The target was a response regulatory domain-containing protein with this sequence: MCHVLVIEDDFLIADHIIQLIETAGATSFAQAGSQDEAIAEARLRPPAFIMSDVTLSAGTGPHAVRAIIAEQGAMPVIFVTGTPGACHPCHAPMVILEKPINERLLIDTFRRLAPH

The starting nanobody, numbered sequentially along its chain rather than by an antibody scheme, was: DVQLVESGGGLVQAGGSLRLSCAASGFTFSKESMYWGRQAPGKGREWVSFISWRGSVTAYASSVKGRFTISRDNAKNTLYLQMNNLKPEDTALYYCAKRDGPDVSEEYMSWGQGTQVTVSS

The predicted pose of the binder on its target:
Amino acid sequence: MCHVLVIEDDFLIADHIIQLIETAGATSFAQAGSQDEAIAEARLRPPAFIMSDVTLSAGTGPHAVRAIIAEQGAMPVIFVTGTPGACHPCHAPMVILEKPINERLLIDTFRRLAPH
Amino acid sequence: DVQLVESGGGLVQAGGSLRLSCAASGFTFSKESMYWGRQAPGKGREWVSFISWRGSVTAYASSVKGRFTISRDNAKNTLYLQMNNLKPEDTALYYCAKRDGPDVSEEYMSWGQGTQVTVSS
């Protein structure tokens, strides 16, 4: 069982990510389009995995992830972004993947990092 | 040809509810994620909600979370939006939509004609 929080304000991109990682073993999802929404969603249902954009219309993905991990402990994180240079802080073991989405790379990375 | 026909809009007082429907034809509905968008007077279009093709994943704009519920009936080729606790700022023309063609192209969507929702204070 793998509940994934998808932090992405573009619904088309969020839907695409969800379709890909569902085939890779994710079992349930929440979506948040802002930093504050992501933190609130993580409180409502703690994720086992985070997929996040870096830049959001309100706040940033890295700040949301930092806050969630501070409250809930470490978990796998993949950043999927068109602005990889803006990903701060994004340290190992967190992974940065670039947009446009490479489907095979995303699936393979998710499978490698997800608990099994 | 793809056809998306919305219905169920109308005039309602603040705090009221409406249920929108979108009848779909011309494509394999059960294999497509579906979307609701809206356009308020004098404003650009915004996404309201989407639902995955199996109905297992839903997402909502922050302004409607907890008030709106998207659902689908794949046997009837119909998309729904249940709108509760309506506010005057929900006043808009509501459209259903699907992607046409390759993934992630925001420029390539089929839209319905829309159904008007008007919320009076």

All structures and effects on binding here are a model's predictions, presumably reasonable but never measured.

The first mutant, Arg99Gln, was predicted to be strongly affinity-reducing. Arg99, in CDR3, had lain against the target's Leu12 and formed a salt bridge with its Asp15. With glutamine the nanobody could not be placed reliably, which suggests that a neutral amide was a poor substitute for a positive charge beside that carboxylate.

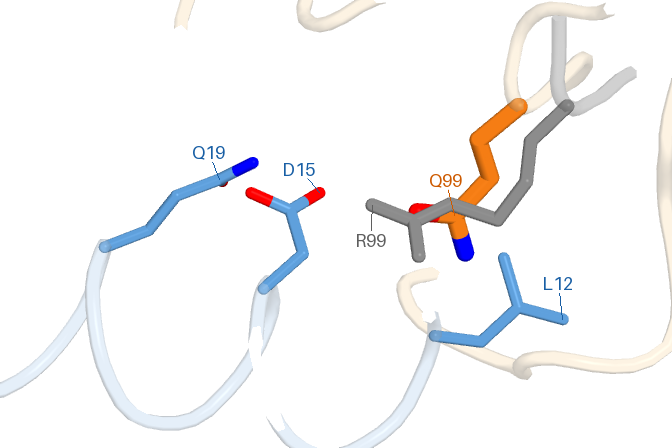
Arg99Gln, with the old side chain in gray, the new one in orange, and target residues Leu12, Asp15 and Gln19 in blue. Here and below, any dashes link polar atoms that lie close in one sampled model; the text goes by what most predictions agree on, which may be fewer bonds.

With Tyr35His in CDR1, the binder was predicted to hold the target more loosely. The tyrosine had rested on Phe11, Leu12 and Asp15 of a target helix and hydrogen-bonded to Asp15. Histidine gave no dependable binding mode, perhaps because its shorter side chain could not cover the same surface.

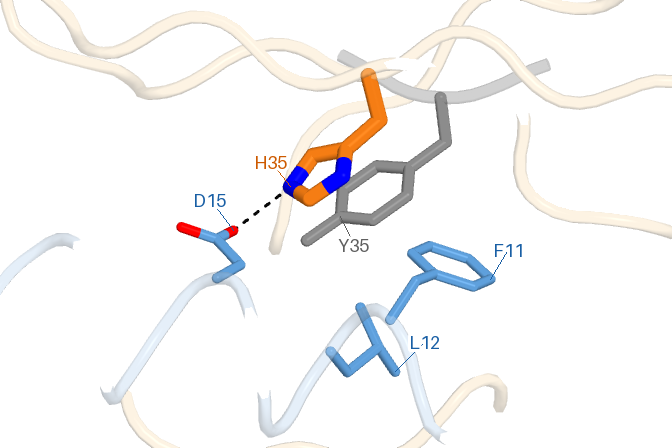
Tyr35His beside the target's Phe11, Leu12 and Asp15.

For Val104Thr in CDR3, the predicted outcome was essentially no change in affinity. Valine had touched only the target's His16, whereas the similarly sized threonine also reached Leu12 and Ile13. Elsewhere, binder Arg54 gained a salt bridge to target Glu22, and binder Phe50 lost contact with target Ala14. With no net benefit, the starting sequence remained the working design.

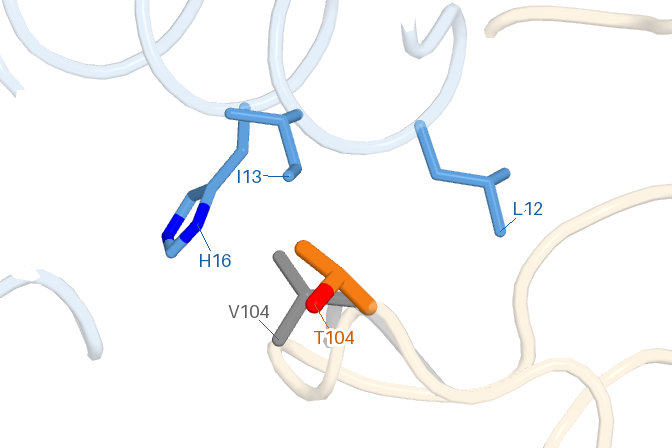
Val104Thr with the target's Leu12, Ile13 and His16.

As a variant of the working design, the CDR2 double mutant Ser52Phe and Trp53Lys was predicted to be a stronger binder. Neither original residue had made a lasting contact. Phe52 now lay across the target's helical Ile18, Gln19 and Glu22, while binder Lys53 and Arg54 both formed salt bridges with Glu22. Binder Ser33 lost its hydrogen bond to target Gln19, and binder Phe50 its contact with target Ala14. The added packing and charge pairing probably outweighed those losses, though neither change can be credited alone. Both were carried forward.

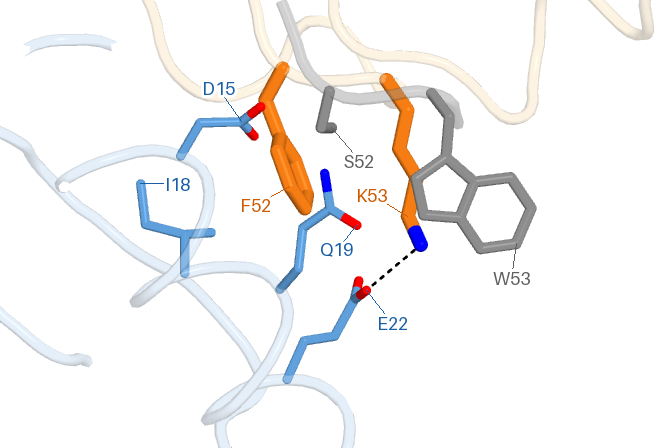
Ser52Phe and Trp53Lys with the target's Asp15, Ile18, Gln19 and Glu22.

Once Ser33Tyr and Met109Thr were in the sequence, computed affinity was much lower. Ser33 in CDR1 had hydrogen-bonded to target Asp15, and Met109 in CDR3 had leaned on target Leu12. No reliable complex emerged. A bulky ring may have crowded the aspartate, or the short threonine may have fallen short of the leucine, but the two effects could not be separated.

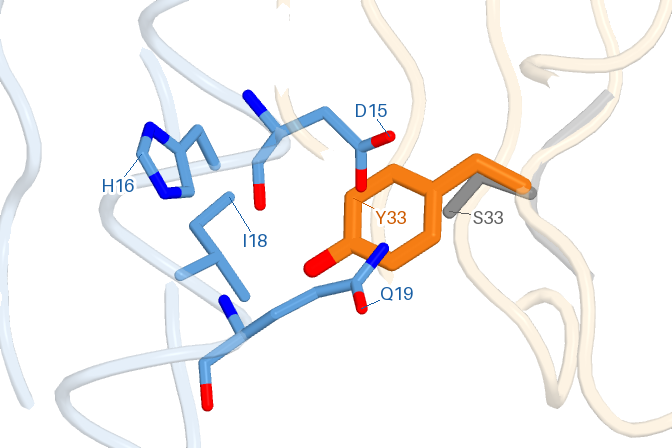
Ser33Tyr laid onto the earlier design's pose, with the target's Asp15, His16, Ile18 and Gln19.

The mutant combining Phe52His and Thr58Tyr in CDR2 was classed by the prediction as strongly affinity-reducing. His52 hydrogen-bonded to target Glu22 but gave up the phenyl ring's packing along the helix. Thr58 had only grazed target Gln31, and Tyr58 found no consistent partner. Lost packing may have contributed, although these contacts do not fully explain so large a drop or assign it to either change.

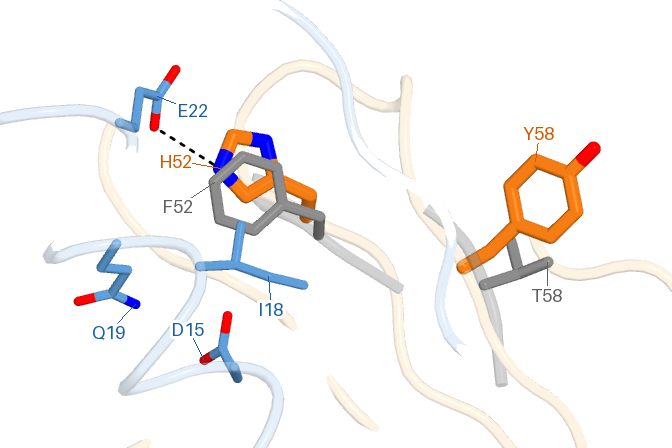
Phe52His and Thr58Tyr with the target's Asp15, Ile18, Gln19 and Glu22.

When Tyr35His was made in the design carrying Phe52 and Lys53, the binder was expected to hold the target far more loosely. Here histidine still touched target Asp15 and hydrogen-bonded to it, but no longer reached Phe11 or Leu12. The hydrogen bond alone therefore seemed insufficient, and much of the tyrosine's value probably lay in covering those two hydrophobic side chains.

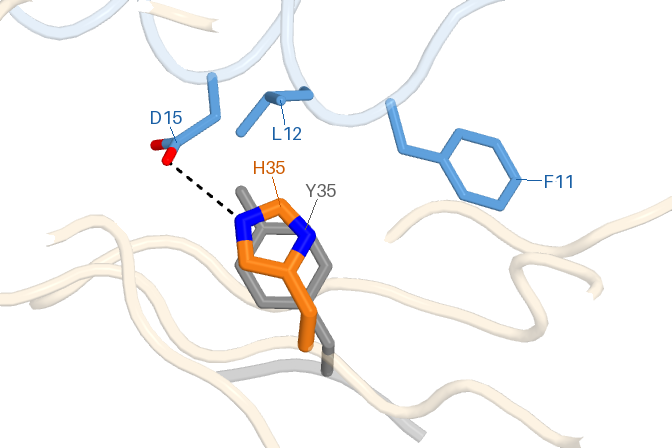
Tyr35His with target residues Phe11, Leu12 and Asp15.

The predicted outcome for Val57Asp in CDR2 was a loss of affinity. Valine had sat against Phe29 on a target strand. Aspartate kept that contact and added a hydrogen bond to the Phe29 backbone, and binder Phe52 now touched the same residue. The cost of partly burying a charge on a nonpolar surface may have exceeded what the new bond returned.

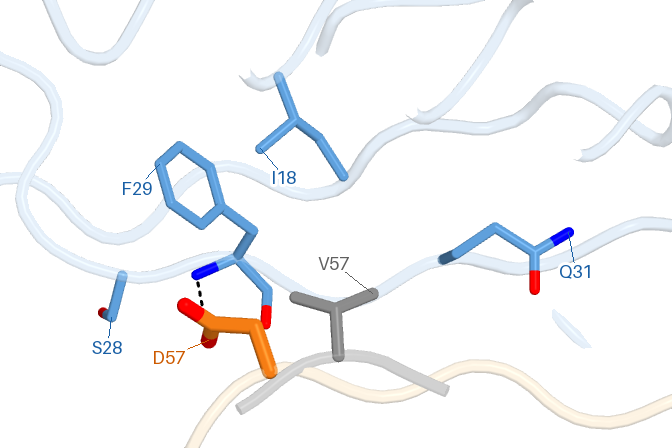
Val57Asp with the target's Ile18, Ser28, Phe29 and Gln31.

Compared with the working design, Val57Leu was modelled as a weaker binder. Leucine stayed on target Phe29 and extended to Ile18 and Ala30, so the contacts alone do not explain the loss. Taken with the aspartate result, it suggests that this site suited the compact, beta-branched shape of valine, which was retained.

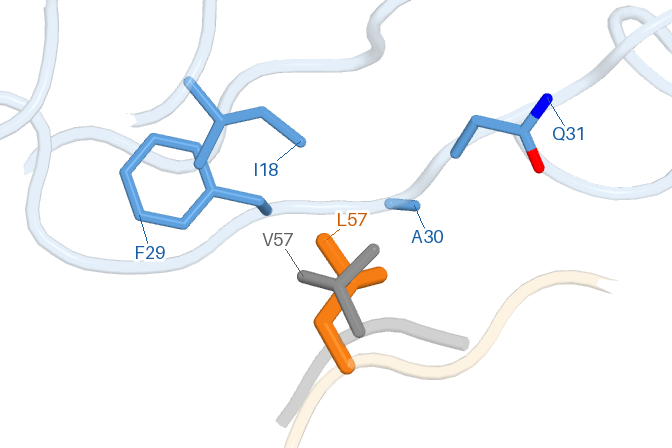
Val57Leu with the target's Ile18, Phe29, Ala30 and Gln31.

With Phe52Val in the sequence, predicted affinity was about unchanged. Valine only brushed target Asp15 and Ile18, where the ring had covered Ile18, Gln19 and Glu22. Binder Lys53 lost its salt bridge to target Glu22, while binder Phe50 regained target Ala14. The phenyl packing was apparently dispensable, so its loss alone is unlikely to explain the earlier double mutant containing His52. The working design kept phenylalanine.

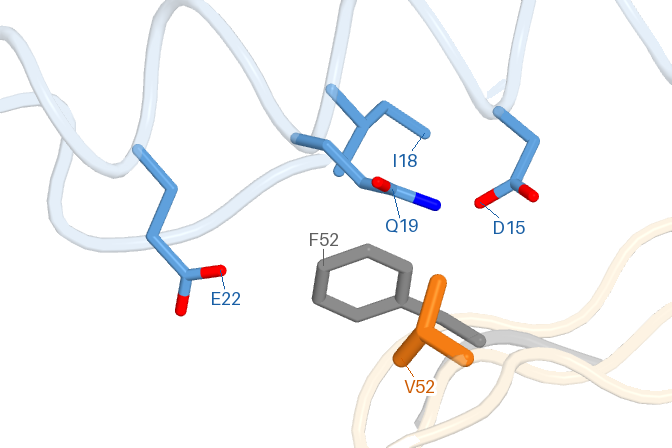
Phe52Val with the target's Asp15, Ile18, Gln19 and Glu22.

Ser33Lys together with Val57Met was computed to be strongly affinity-reducing. The serine's hydrogen bond to target Asp15 and the valine's contact with target Phe29 gave way to a complex too uncertain to interpret. Lysine could in principle pair with aspartate, but both new side chains were long, and either may have lacked room.

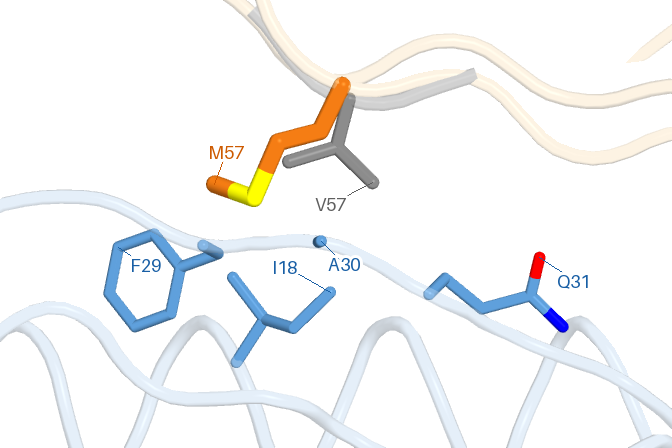
Val57Met laid onto the earlier design's pose, with the target's Ile18, Phe29, Ala30 and Gln31.

Once Tyr35Pro and Arg99Ser were introduced, the nanobody was predicted to bind much more loosely. These changes removed a hydrogen bond and a salt bridge to target Asp15, along with the ring covering target Phe11 and Leu12, and no trustworthy placement remained. Proline may also have disturbed the binder's own strand, since it has no backbone amide hydrogen to donate.

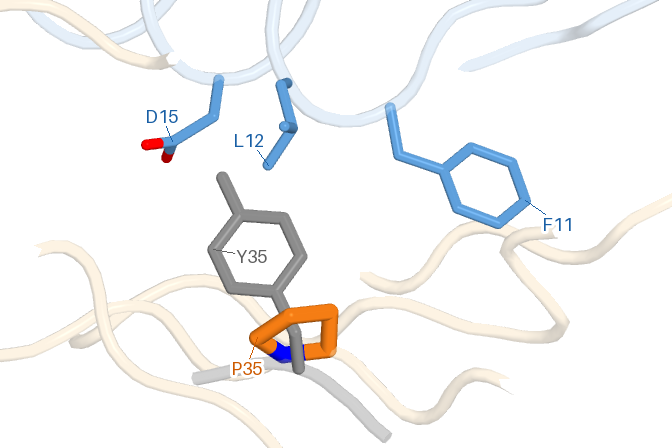
Tyr35Pro with the target's Phe11, Leu12 and Asp15.

For Ser56Trp in CDR2, the prediction was a loss of affinity. Serine had made only glancing contact with target Phe29, and tryptophan settled against it. That added contact does not account for the result, though a large indole may have been awkward to accommodate in this loop.

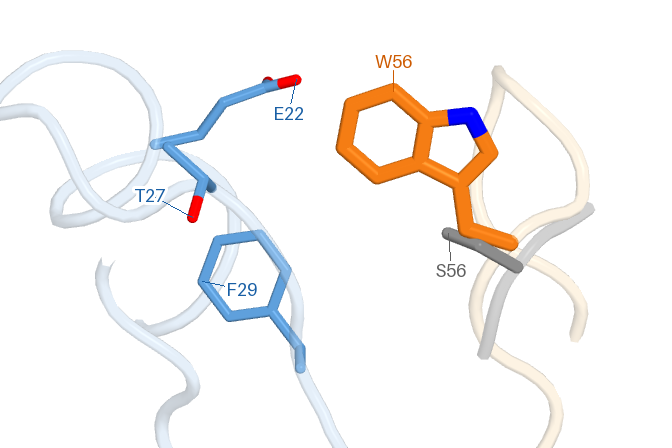
Ser56Trp with the target's Glu22, Thr27 and Phe29.

As a variant of the working design, Phe52Tyr was predicted to bind more strongly. The ring kept its place on target Ile18, Gln19 and Glu22, and the tyrosine added a hydrogen bond to Glu22. Binder Arg54 now also packed against that glutamate, while binder Lys53 lost its salt bridge to it. The hydroxyl probably helped by supplying a polar partner without sacrificing the ring's packing. Tyr52 entered the working design.

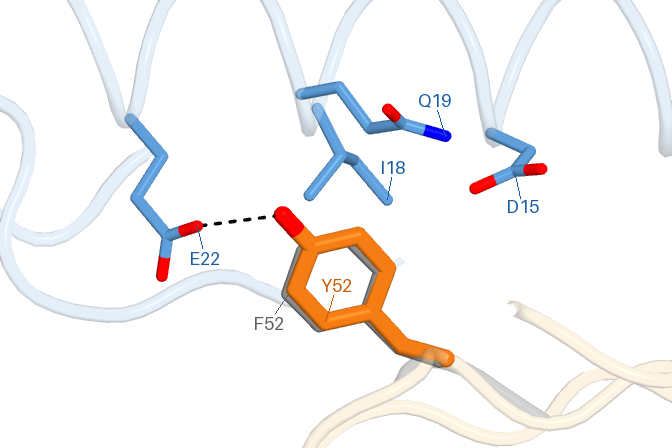
Phe52Tyr with the target's Asp15, Ile18, Gln19 and Glu22.

Once Tyr52Arg and Tyr108Asp were in the sequence, expected affinity was lower. Arg52 formed salt bridges with target Asp15 and Glu22, hydrogen-bonded to the Asp15 backbone and still touched Ile18. Binder Trp47 gained contact with target Leu12, but the binder's Arg54 and Val57 stopped packing against target Glu22 and Ile18, respectively. Position 108 in CDR3 had no stable target contact before or after. A flexible charged chain may have served less well than the ring, though an indirect effect of Asp108 cannot be excluded.

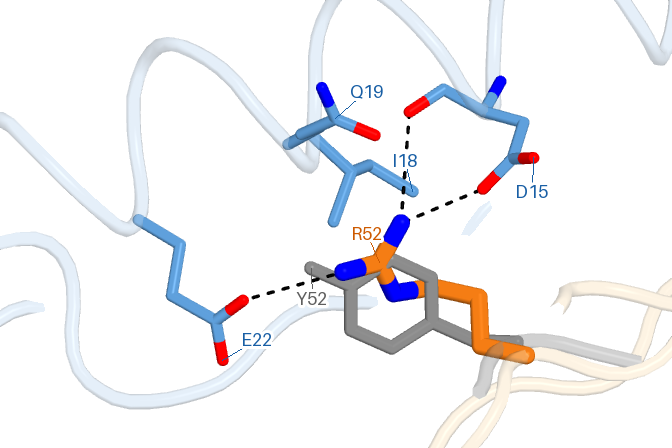
Tyr52Arg with the target's Asp15, Ile18, Gln19 and Glu22.

The CDR3 mutant Asp103Tyr was predicted to be roughly affinity-neutral. Neither side chain engaged the target consistently, which probably explains why exchanging a small acid for an aromatic ring mattered so little. The change was not kept.

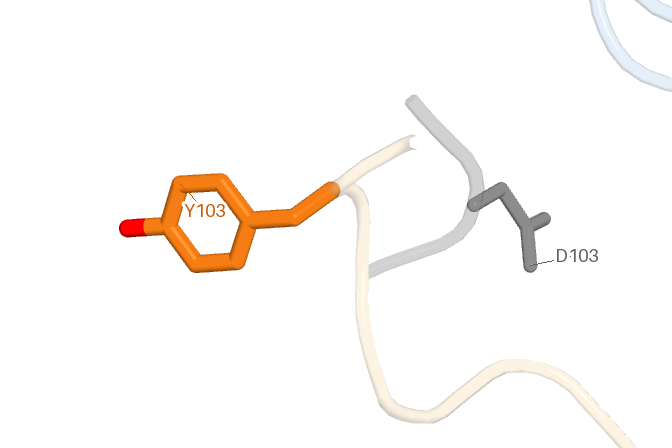
Asp103Tyr, with the old binder laid onto the new pose and no target residue near enough to draw.

With Ser33Leu in place, the binder was modelled as holding the target far more loosely. Leucine had no hydroxyl to replace the serine's bond to target Asp15, and the nanobody found no convincing position. Every mutant that enlarged residue 33 behaved this way, and this single change suggested most directly that the site needed a small polar side chain.

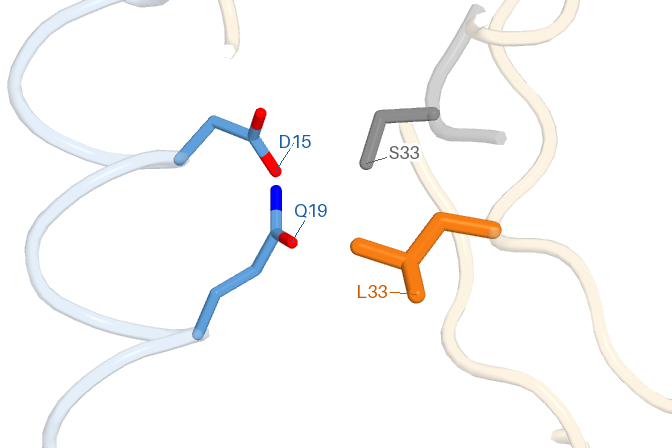
Ser33Leu with the target's Asp15 and Gln19.

For Tyr35Asp with Glu106Met, the predicted outcome was a large loss of affinity. Tyr35 had covered target Phe11 and Leu12 and bonded to Asp15, whereas Glu106 in CDR3 had only skimmed Leu12. The mutant could not be positioned with confidence. Replacing the ring with a negative charge beside target Asp15 is a plausible cause, although neither change was tested alone.

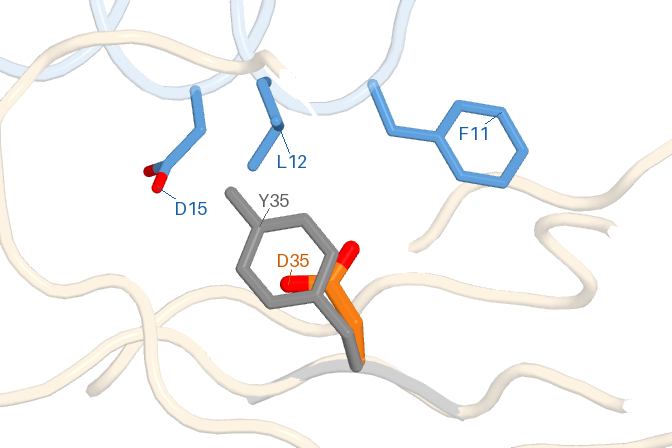
Tyr35Asp laid onto the earlier design's pose, with the target's Phe11, Leu12 and Asp15.

The highest-ranked design carried Ser52Tyr and Trp53Lys and was predicted to bind far better than the start, through a confidently modelled interface. Its sequence was: DVQLVESGGGLVQAGGSLRLSCAASGFTFSKESMYWGRQAPGKGREWVSFIYKRGSVTAYASSVKGRFTISRDNAKNTLYLQMNNLKPEDTALYYCAKRDGPDVSEEYMSWGQGTQVTVSS

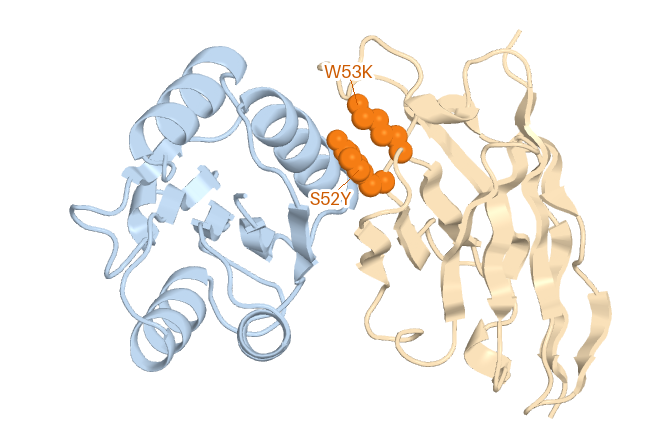
The final complex, with the target in pale blue, the binder in pale orange and the side chains that differ from the start as orange spheres.

Overall, the predictions favored a binder that covered the target's Phe11 and Leu12 while giving its Asp15 polar partners. On the binder, Tyr35 did both jobs, and the small Ser33 supplied another hydrogen bond. Binder Trp47, Phe50 and Ala59 gathered around target Phe11, and binder Met109 lay on target Leu12. Arginine was also favored at binder position 99, although its salt bridge was not among the final model's contacts.

Farther along the helix, the target's Ile18, Gln19 and Glu22 were best served by tyrosine at binder position 52, which combined packing with a hydrogen bond, and by binder Arg54 pairing with the glutamate. The separate worth of binder Lys53 was never established. A compact valine at binder position 57 suited target Ile18 and Phe29, and the binder's framework Lys65 paired with target Glu37. The predictions disfavored bulk at binder positions 33 and 56, replacement of Tyr35 or Arg99, and a negative charge or longer side chain at position 57, even where a change added contacts.